The target is a Roadblock/LAMTOR2 domain-containing protein.

Target sequence: MEKLPNIKRLTEILKNYFKEFDGILGVAICDREGFIIASEFKEGNDNESDSVIGAISAILDNYIDRIKSEFGSQGNFFNITSTGDRKFAFCSHGPQSILTTVADQSISDISLKVYSEHIAGKVELILEGNEEVSPKIPEIIKALAPL

Starting binder sequence: MTPQEVLDIAKKLRRILSEQFARFPKSKALREVLEEAQRLEREQVTDYDIVEAVKMKAVQVLAQVFIDYQRRKNQ

Computed backbone of the complex, before any changes:
């Protein structure tokens, strides 16, 4: 019964995330092995961009497993790495994926965390087979970003 | 975390960085962090904090490789 993830639904969620929040330059969903499940980048998708983001996700995968092993948690994970004029947010809300967001420096760390955690949660629910997940970003999440 | 788990992390890190260096061979930063990861393997480092530091440096280097690549695409 378990079905492959609905790539169209995941892609729609990423497109909404990309479009609704200023300062986001790209977003990708990776599995734990670093393979891209879906991505949307401002400059278009290509194999080299997917490969680099997947590599980062694969490197971070062991960190997630350590947290779960040592603390018994469900494995929420959030990390921001700043380099140059960009921020990279890495977020996991479950065992199947890491959500990577590339943003410019204008978006605050708090906003990036709120956005990333919301979307990562939706991604995990879809990967678990939940067919009722809305691709729409709730207005209350959008309203928290300026704070 | 067991010493063998730390060694496995370093091995995975070196493998991933080697694959990325093959894609971006002109990146000095990527070559340098790959060399750091190779040293972790050669020296059989089991101190997780040391391996984690190299791992996080690799993340920063790869993030910069991504930025540089995206910039070249825009030209």
């Amino acid at each position: 019964m378990e079905k492959l993830p609905n790539i169209k639904r995941l892609t729609e969620i990423l497109k909404n995330y990309f479009k609704e929040f200023d300062g986001i330059l790209g977003v990708a969903i990776c599995d734990r092995e670093g393979f891209i499940i879906a991505s949307e980048f401002k400059e278009g998708n290509d194999n080299e961009s997917d490969s680099v983001i997947g590599a980062i996700s694969a490197i971070l995968d062991n960190y997630i497993d350590r947290i779960k092993s040592e603390f018994g948690s469900q494995g929420n994970f959030f990390n921001i790495t700043s380099t140059g004029d960009r921020k990279f947010a890495f977020c996991s809300h479950g065992p199947q994926s890491i959500l990577t967001t590339v943003a410019d420096q204008s978006i605050s760390d708090i906003s990036l965390k709120v956005y990333s955690e919301h979307i990562a949660g939706k991604v995990e629910l879809i990967l678990e087979g939940n067919e009722e997940v809305s691709p729409k970003i709730p207005e209350i999440i959008k309203a928290l970003a300026p704070l | 975390m067991t010493p063998q788990e730390v060694l496995d992390i370093a091995k995975k890190l070196r493998r991933i960085l080697s694959e990325q260096f093959a894609r971006f061979p002109k990146s000095k930063a990527l070559r340098e962090v790959l060399e750091e990861a190779q040293r972790l393997e050669r020296e059989q480092v089991t101190d997780y904090d040391i391996v984690e530091a190299v791992k996080m440096k690799a993340v920063q280097v790869l993030a910069q490789v991504f930025i540089d690549y995206q910039r070249r695409k825009n030209q």

The structures and effects on binding described here were all computed, so they are plausible estimates and not measurements.

## Mutant 1: Q20M

In the binder's first helix, Q20 hydrogen-bonded to target S51 and rested against target A55. Its replacement by methionine was predicted to leave binding about the same. M20 lay against target S51, V52 and A55, so added nonpolar contact may have offset the missing hydrogen bond. The starting design remained the template, the best design so far and the basis for the next mutant.

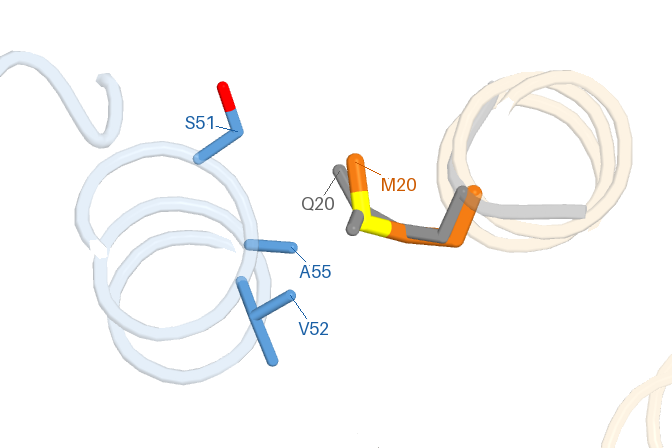
Q20M beside target S51, V52 and A55, with the old side chain in gray, the new one in orange and target residues in blue. Each close-up shows one of several predicted models, with close polar atoms joined by dashes; the discussion ignores those that don't recur across predictions.

## Mutant 2: V59A

V59, in the binder's third helix, sat against the hydrophobic target residues I56, L60 and F90. Shortening it to alanine was predicted to be tolerated, with no gain, and valine stayed. A59 only grazed I56 and L60, while binder L62 traded target V52 for A55. Removing hydrophobic contact usually has a cost, and these shifts do not clearly explain why none appeared.

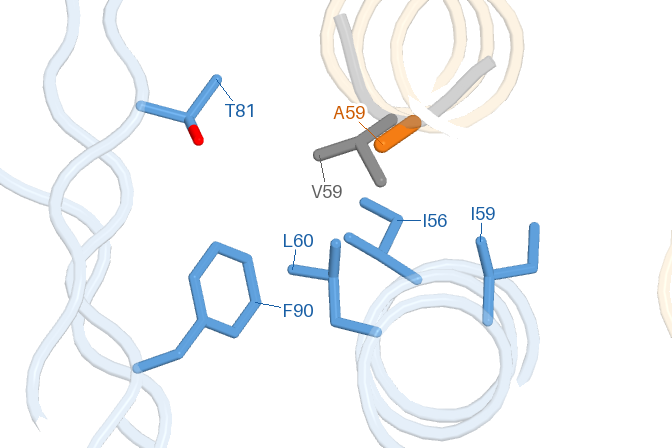
V59A with target I56, I59, L60, T81 and F90.

## Mutant 3: R23K

R23 in the first helix formed a salt bridge with target E48, and both touched and hydrogen-bonded to target S51. Lysine was not expected to alter affinity, so the template kept arginine. K23 held only the hydrogen bond to S51, which suggests that the salt bridge contributed little.

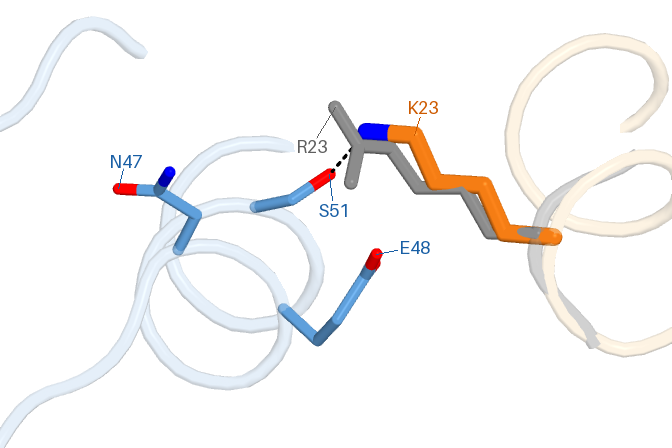
R23K near target N47, E48 and S51.

## Mutant 4: Q64T

The third-helix residue Q64 made a hydrogen bond to T83 in a target loop. With threonine there, the mutant was predicted to bind much like the template and was set aside. T64 made a hydrogen bond to the same partner, so a short hydroxyl side chain could apparently do the work of the longer amide.

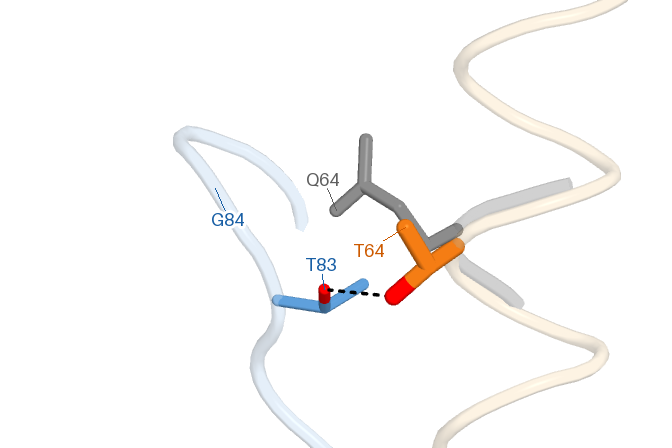
Q64T next to target T83 and G84.

## Mutant 5: K12P

K12 in the first helix lay against target A58, hydrogen-bonded to its backbone and formed a salt bridge with target D61. Proline was predicted to be tolerated, though it offered no advantage and was not retained. P12 had no lasting contact with the target, and binder Y48 lost target R66 while binder V59 gained target T81. The lysine's interactions may have been dispensable. Proline tends to disrupt helices, however, so this prediction deserves caution.

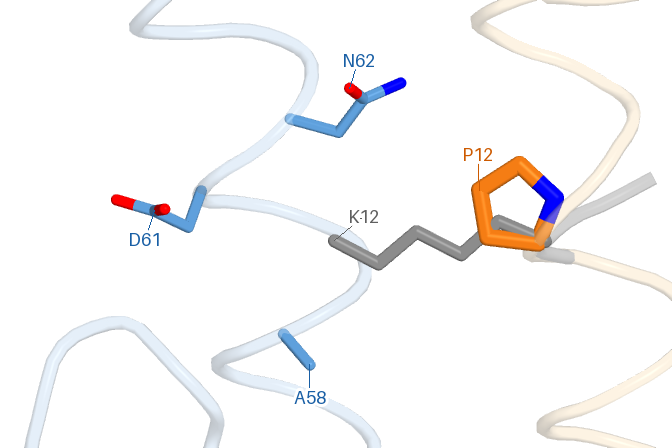
K12P with target A58, D61 and N62.

## Mutant 6: Y69K

Toward the end of the third helix, Y69 rested on the acidic target residues D46 and E48 and hydrogen-bonded to D46. Lysine was expected to have little effect on affinity, and the template was unchanged. K69 formed salt bridges with both acids, but binder R23 lost its own bridge to E48, and the hydrogen bonds of binder Q70 and K73 were rearranged or lost. The new charge probably redistributed interactions more than it added to them.

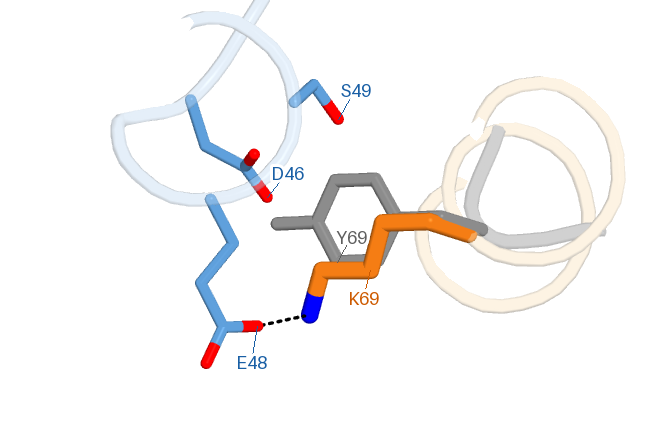
Y69K facing target D46, E48 and S49.

## Mutant 7: Y69H

The same tyrosine, with its contacts to target D46 and E48, was next replaced by histidine. Predicted binding stayed level, and tyrosine was kept. H69 preserved the hydrogen bond to D46 and lay against target E48 and S49. Tyrosine, lysine and histidine can all donate a hydrogen bond to a carboxylate, which may be why they served about equally well.

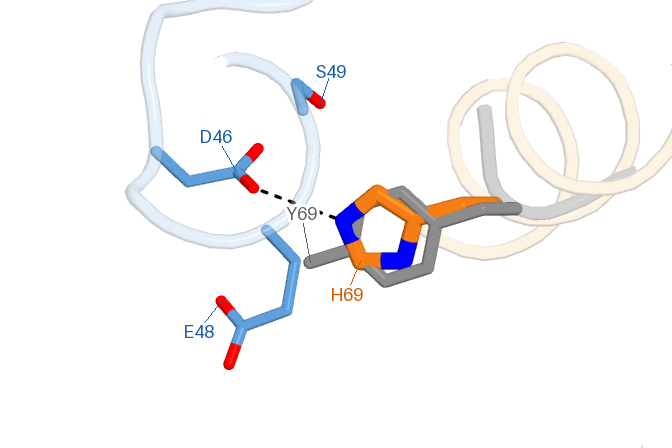
Y69H facing target D46, E48 and S49.

## Mutant 8: I67V

I67 in the third helix was in contact with target T83, R86 and F88. The valine mutant was predicted to bind better, and it became the new template. V67 still met R86 and F88 but no longer reached T83, and binder M1 came away from target R66. Contacts alone do not explain the improvement. One possibility is that a side chain shorter by one carbon fitted this spot more comfortably while staying hydrophobic enough for F88.

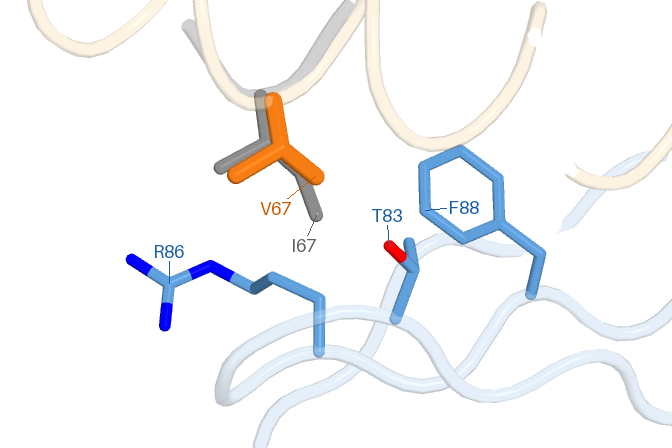
I67V with target T83, R86 and F88.

## Mutant 9: E43N

Binder E43, in the second helix, had no persistent contact with the target. Asparagine was predicted to be neutral and was not carried forward. N43 also stayed clear of the target, although binder K73 gained contact with target D46. Removing a charge this far from the interface presumably mattered little.

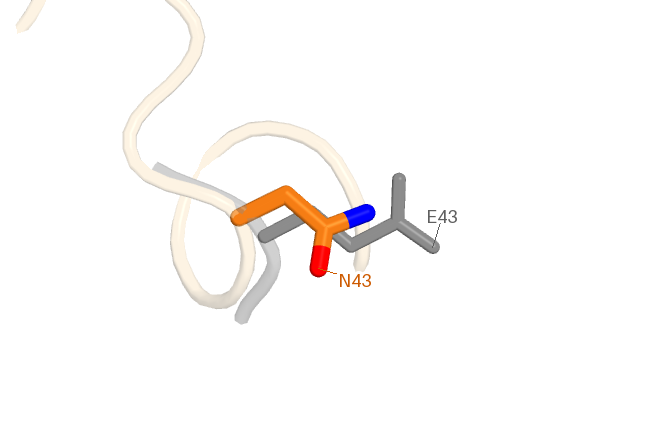
E43N in the binder, with no target residue close enough to be drawn.

## Mutant 10: D47N

Binder D47 lay in the loop before the third helix and did not steadily touch the target. No change in affinity was expected from converting it to asparagine, and aspartate stayed. N47 of the binder likewise found no partner. Elsewhere, binder M1 returned to target R66 and binder R71 came near the similarly charged target R86, but these shifts seem to have been minor or to have cancelled.

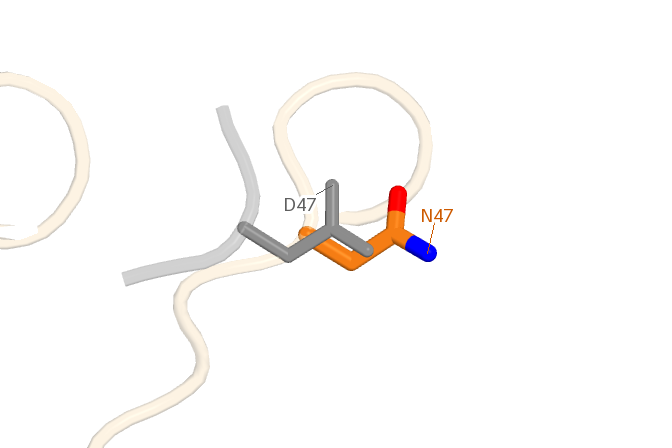
D47N in the binder, too far from the target for any of its residues to appear.

## Mutant 11: R71K

In the template, R71 near the end of the third helix formed a salt bridge with target D85. The lysine mutant was predicted to bind equally well and did not displace the template. K71 kept the bridge, suggesting that either positive side chain could serve this loop aspartate.

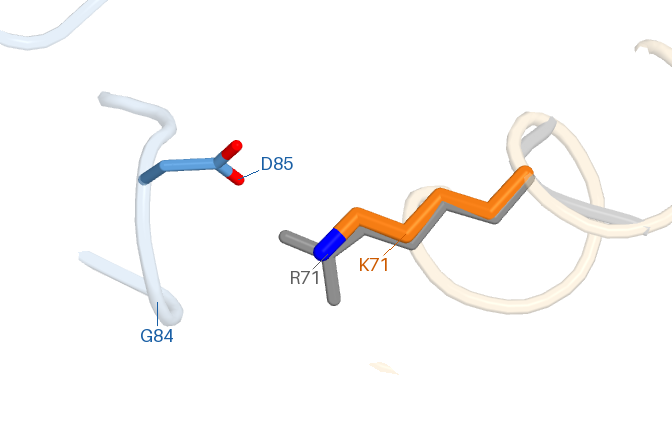
R71K beside target G84 and D85.

## Mutant 12: Q70D

Q70 in the third helix hydrogen-bonded to target S49. Aspartate was predicted to be tolerated without benefit, so glutamine remained. D70 lost that bond and only brushed target R86. Binder E52 also lost a salt bridge to target R66, and binder L62 lost contact with target V52. Why these losses carried no predicted cost is unclear, though the bond to S49 was apparently not essential.

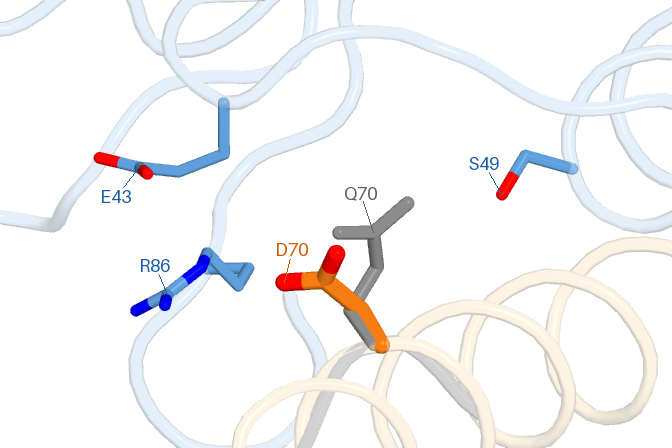
Q70D among target E43, S49 and R86.

## Mutant 13: V65L

V65 in the third helix made only glancing contact with target V52. Enlarging it to leucine left the expected affinity about where it was, and the substitution was dropped. L65 was no better engaged with V52, so the extra bulk probably had little target surface to use. Other contacts shifted both ways: binder F24 gained target E48, for example, while binder F66 lost V52.

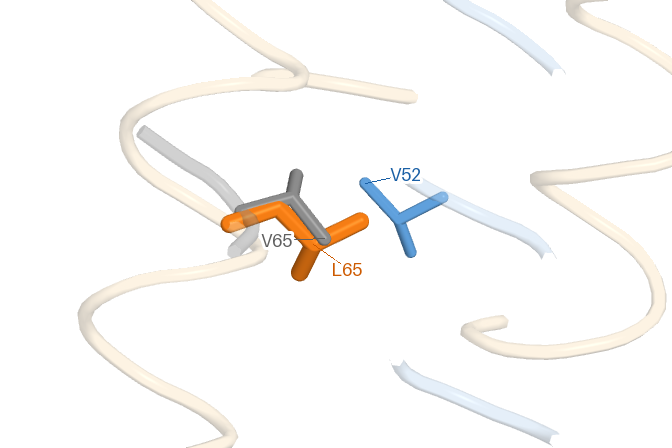
V65L near target V52.

## Mutant 14: E52L

Binder E52, early in the third helix, lay against target Y63 and formed a salt bridge with target R66. Leucine was predicted to bind no better and no worse, and glutamate was retained. L52 kept the contact with Y63 but could not pair with the arginine. Either the bridge was worth little, or a more hydrophobic neighbor for the ring made up for it.

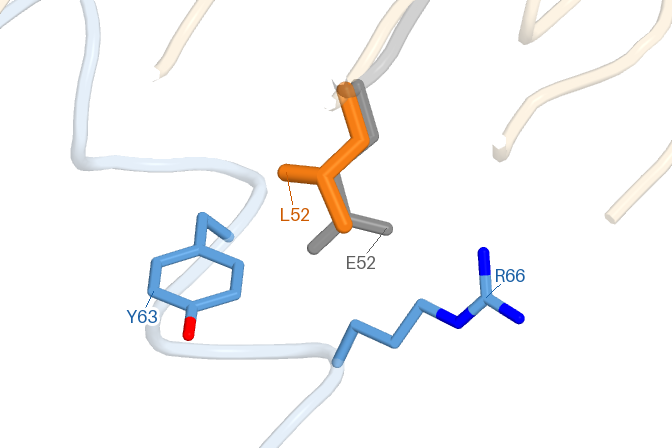
E52L with target Y63 and R66.

## Mutant 15: K55M

K55 in the third helix rested against target I59. Methionine at this position was expected to enhance affinity, and the mutant, now carrying K55M/I67V, took over as the template. M55 touched target I59, N62 and Y63. Its neighbors also gained contacts, binder M56 with Y63, binder V59 with I59 and binder L62 with target A55, although binder E52 lost its salt bridge to target R66.

The likely reason was a better chemical match. Lysine carries a charge that is costly to shield from water, whereas methionine is similarly long and flexible but uncharged. That may have let this part of the helix settle against the target's isoleucine and tyrosine.

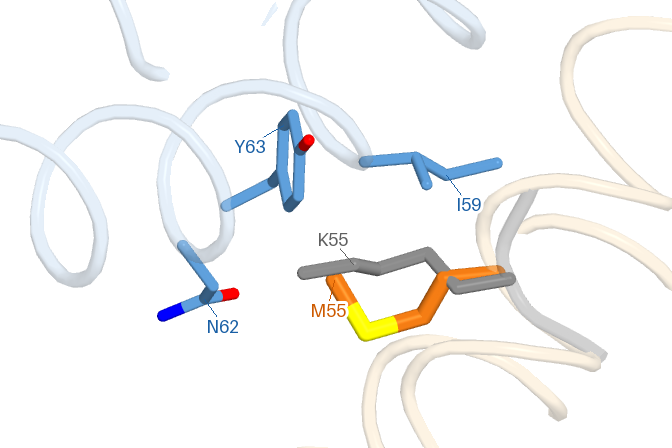
K55M with target I59, N62 and Y63.

## Mutant 16: R71K

R71 was still paired with target D85 when the lysine substitution was repeated on the new template. It was again predicted to make no real difference, and arginine stayed. K71 preserved the salt bridge, so the two basic residues appeared interchangeable in both backgrounds.

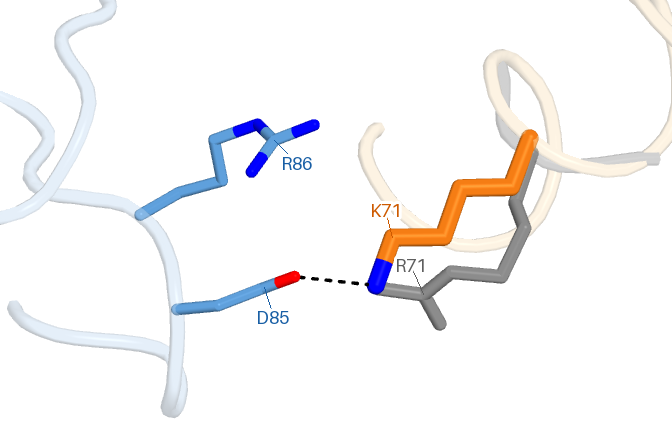
R71K beside target D85 and R86.

## Mutant 17: I16R

I16 in the first helix sat against target A55, A58 and I59. Arginine was predicted to be tolerated but not advantageous, and it was not adopted. R16 kept contact with A58 and I59, gave up A55 and hydrogen-bonded to the backbone of target E33. Binder V67 gained target T83, while binder V59 lost I59. The arginine's aliphatic stem probably stood in for isoleucine while its charged tip reached a polar partner.

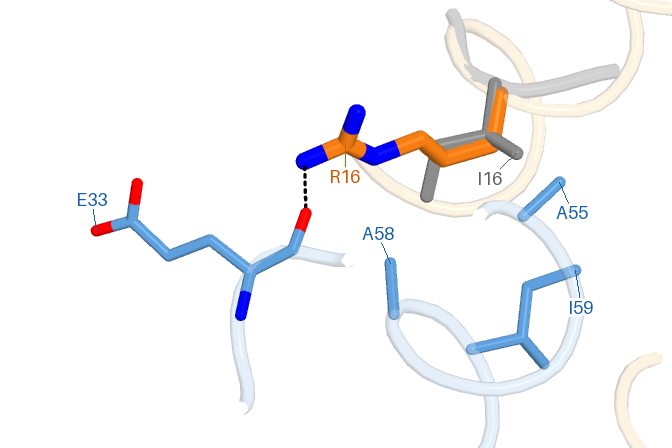
I16R with target E33, A55, A58 and I59.

## What the predictions favor

The best design overall was K55M/I67V, which was predicted to bind far better than the starting design, with a confidently modelled interface.

Final binder sequence: MTPQEVLDIAKKLRRILSEQFARFPKSKALREVLEEAQRLEREQVTDYDIVEAVMMKAVQVLAQVFVDYQRRKNQ

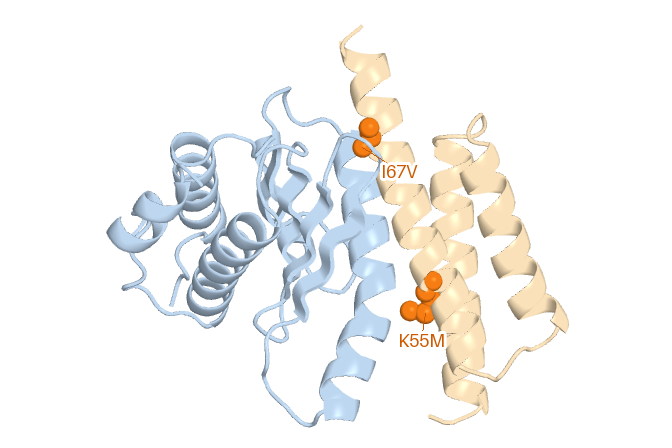
The final complex, with the target in pale blue, the binder in pale orange and the side chains changed from the start as orange spheres.

The predictions favor a hydrophobic face on the binder's third helix. M55, M56, V59, L62 and A63 covered target V52, A55, I56, I59, L60, Y63, F88 and F90, while binder F66 reached a pocket that included target F41, I53, F88 and V102. From the first helix, L13 and I16 added cover over target I59. The clearest preferences were for a long, uncharged side chain at position 55 and a compact hydrophobic one at 67. Binder L13, M56, L62, A63 and F66 were never varied, so their importance rests on the modelled contacts alone.

Around this core, the models accept a range of polar side chains. A hydrogen-bond donor at binder position 69 suited target D46 and E48, and either arginine or lysine at 71 suited target D85. Binder K12 and R23 paired with target D61 and E48, but those salt bridges could be lost without a predicted penalty.

No substitution was predicted to be damaging, so the evidence on what to avoid is limited. The predictions argue against lysine at binder position 55 and the bulkier isoleucine at 67, and they offer little reward for rearranging peripheral charges or changing residues that do not reach the target.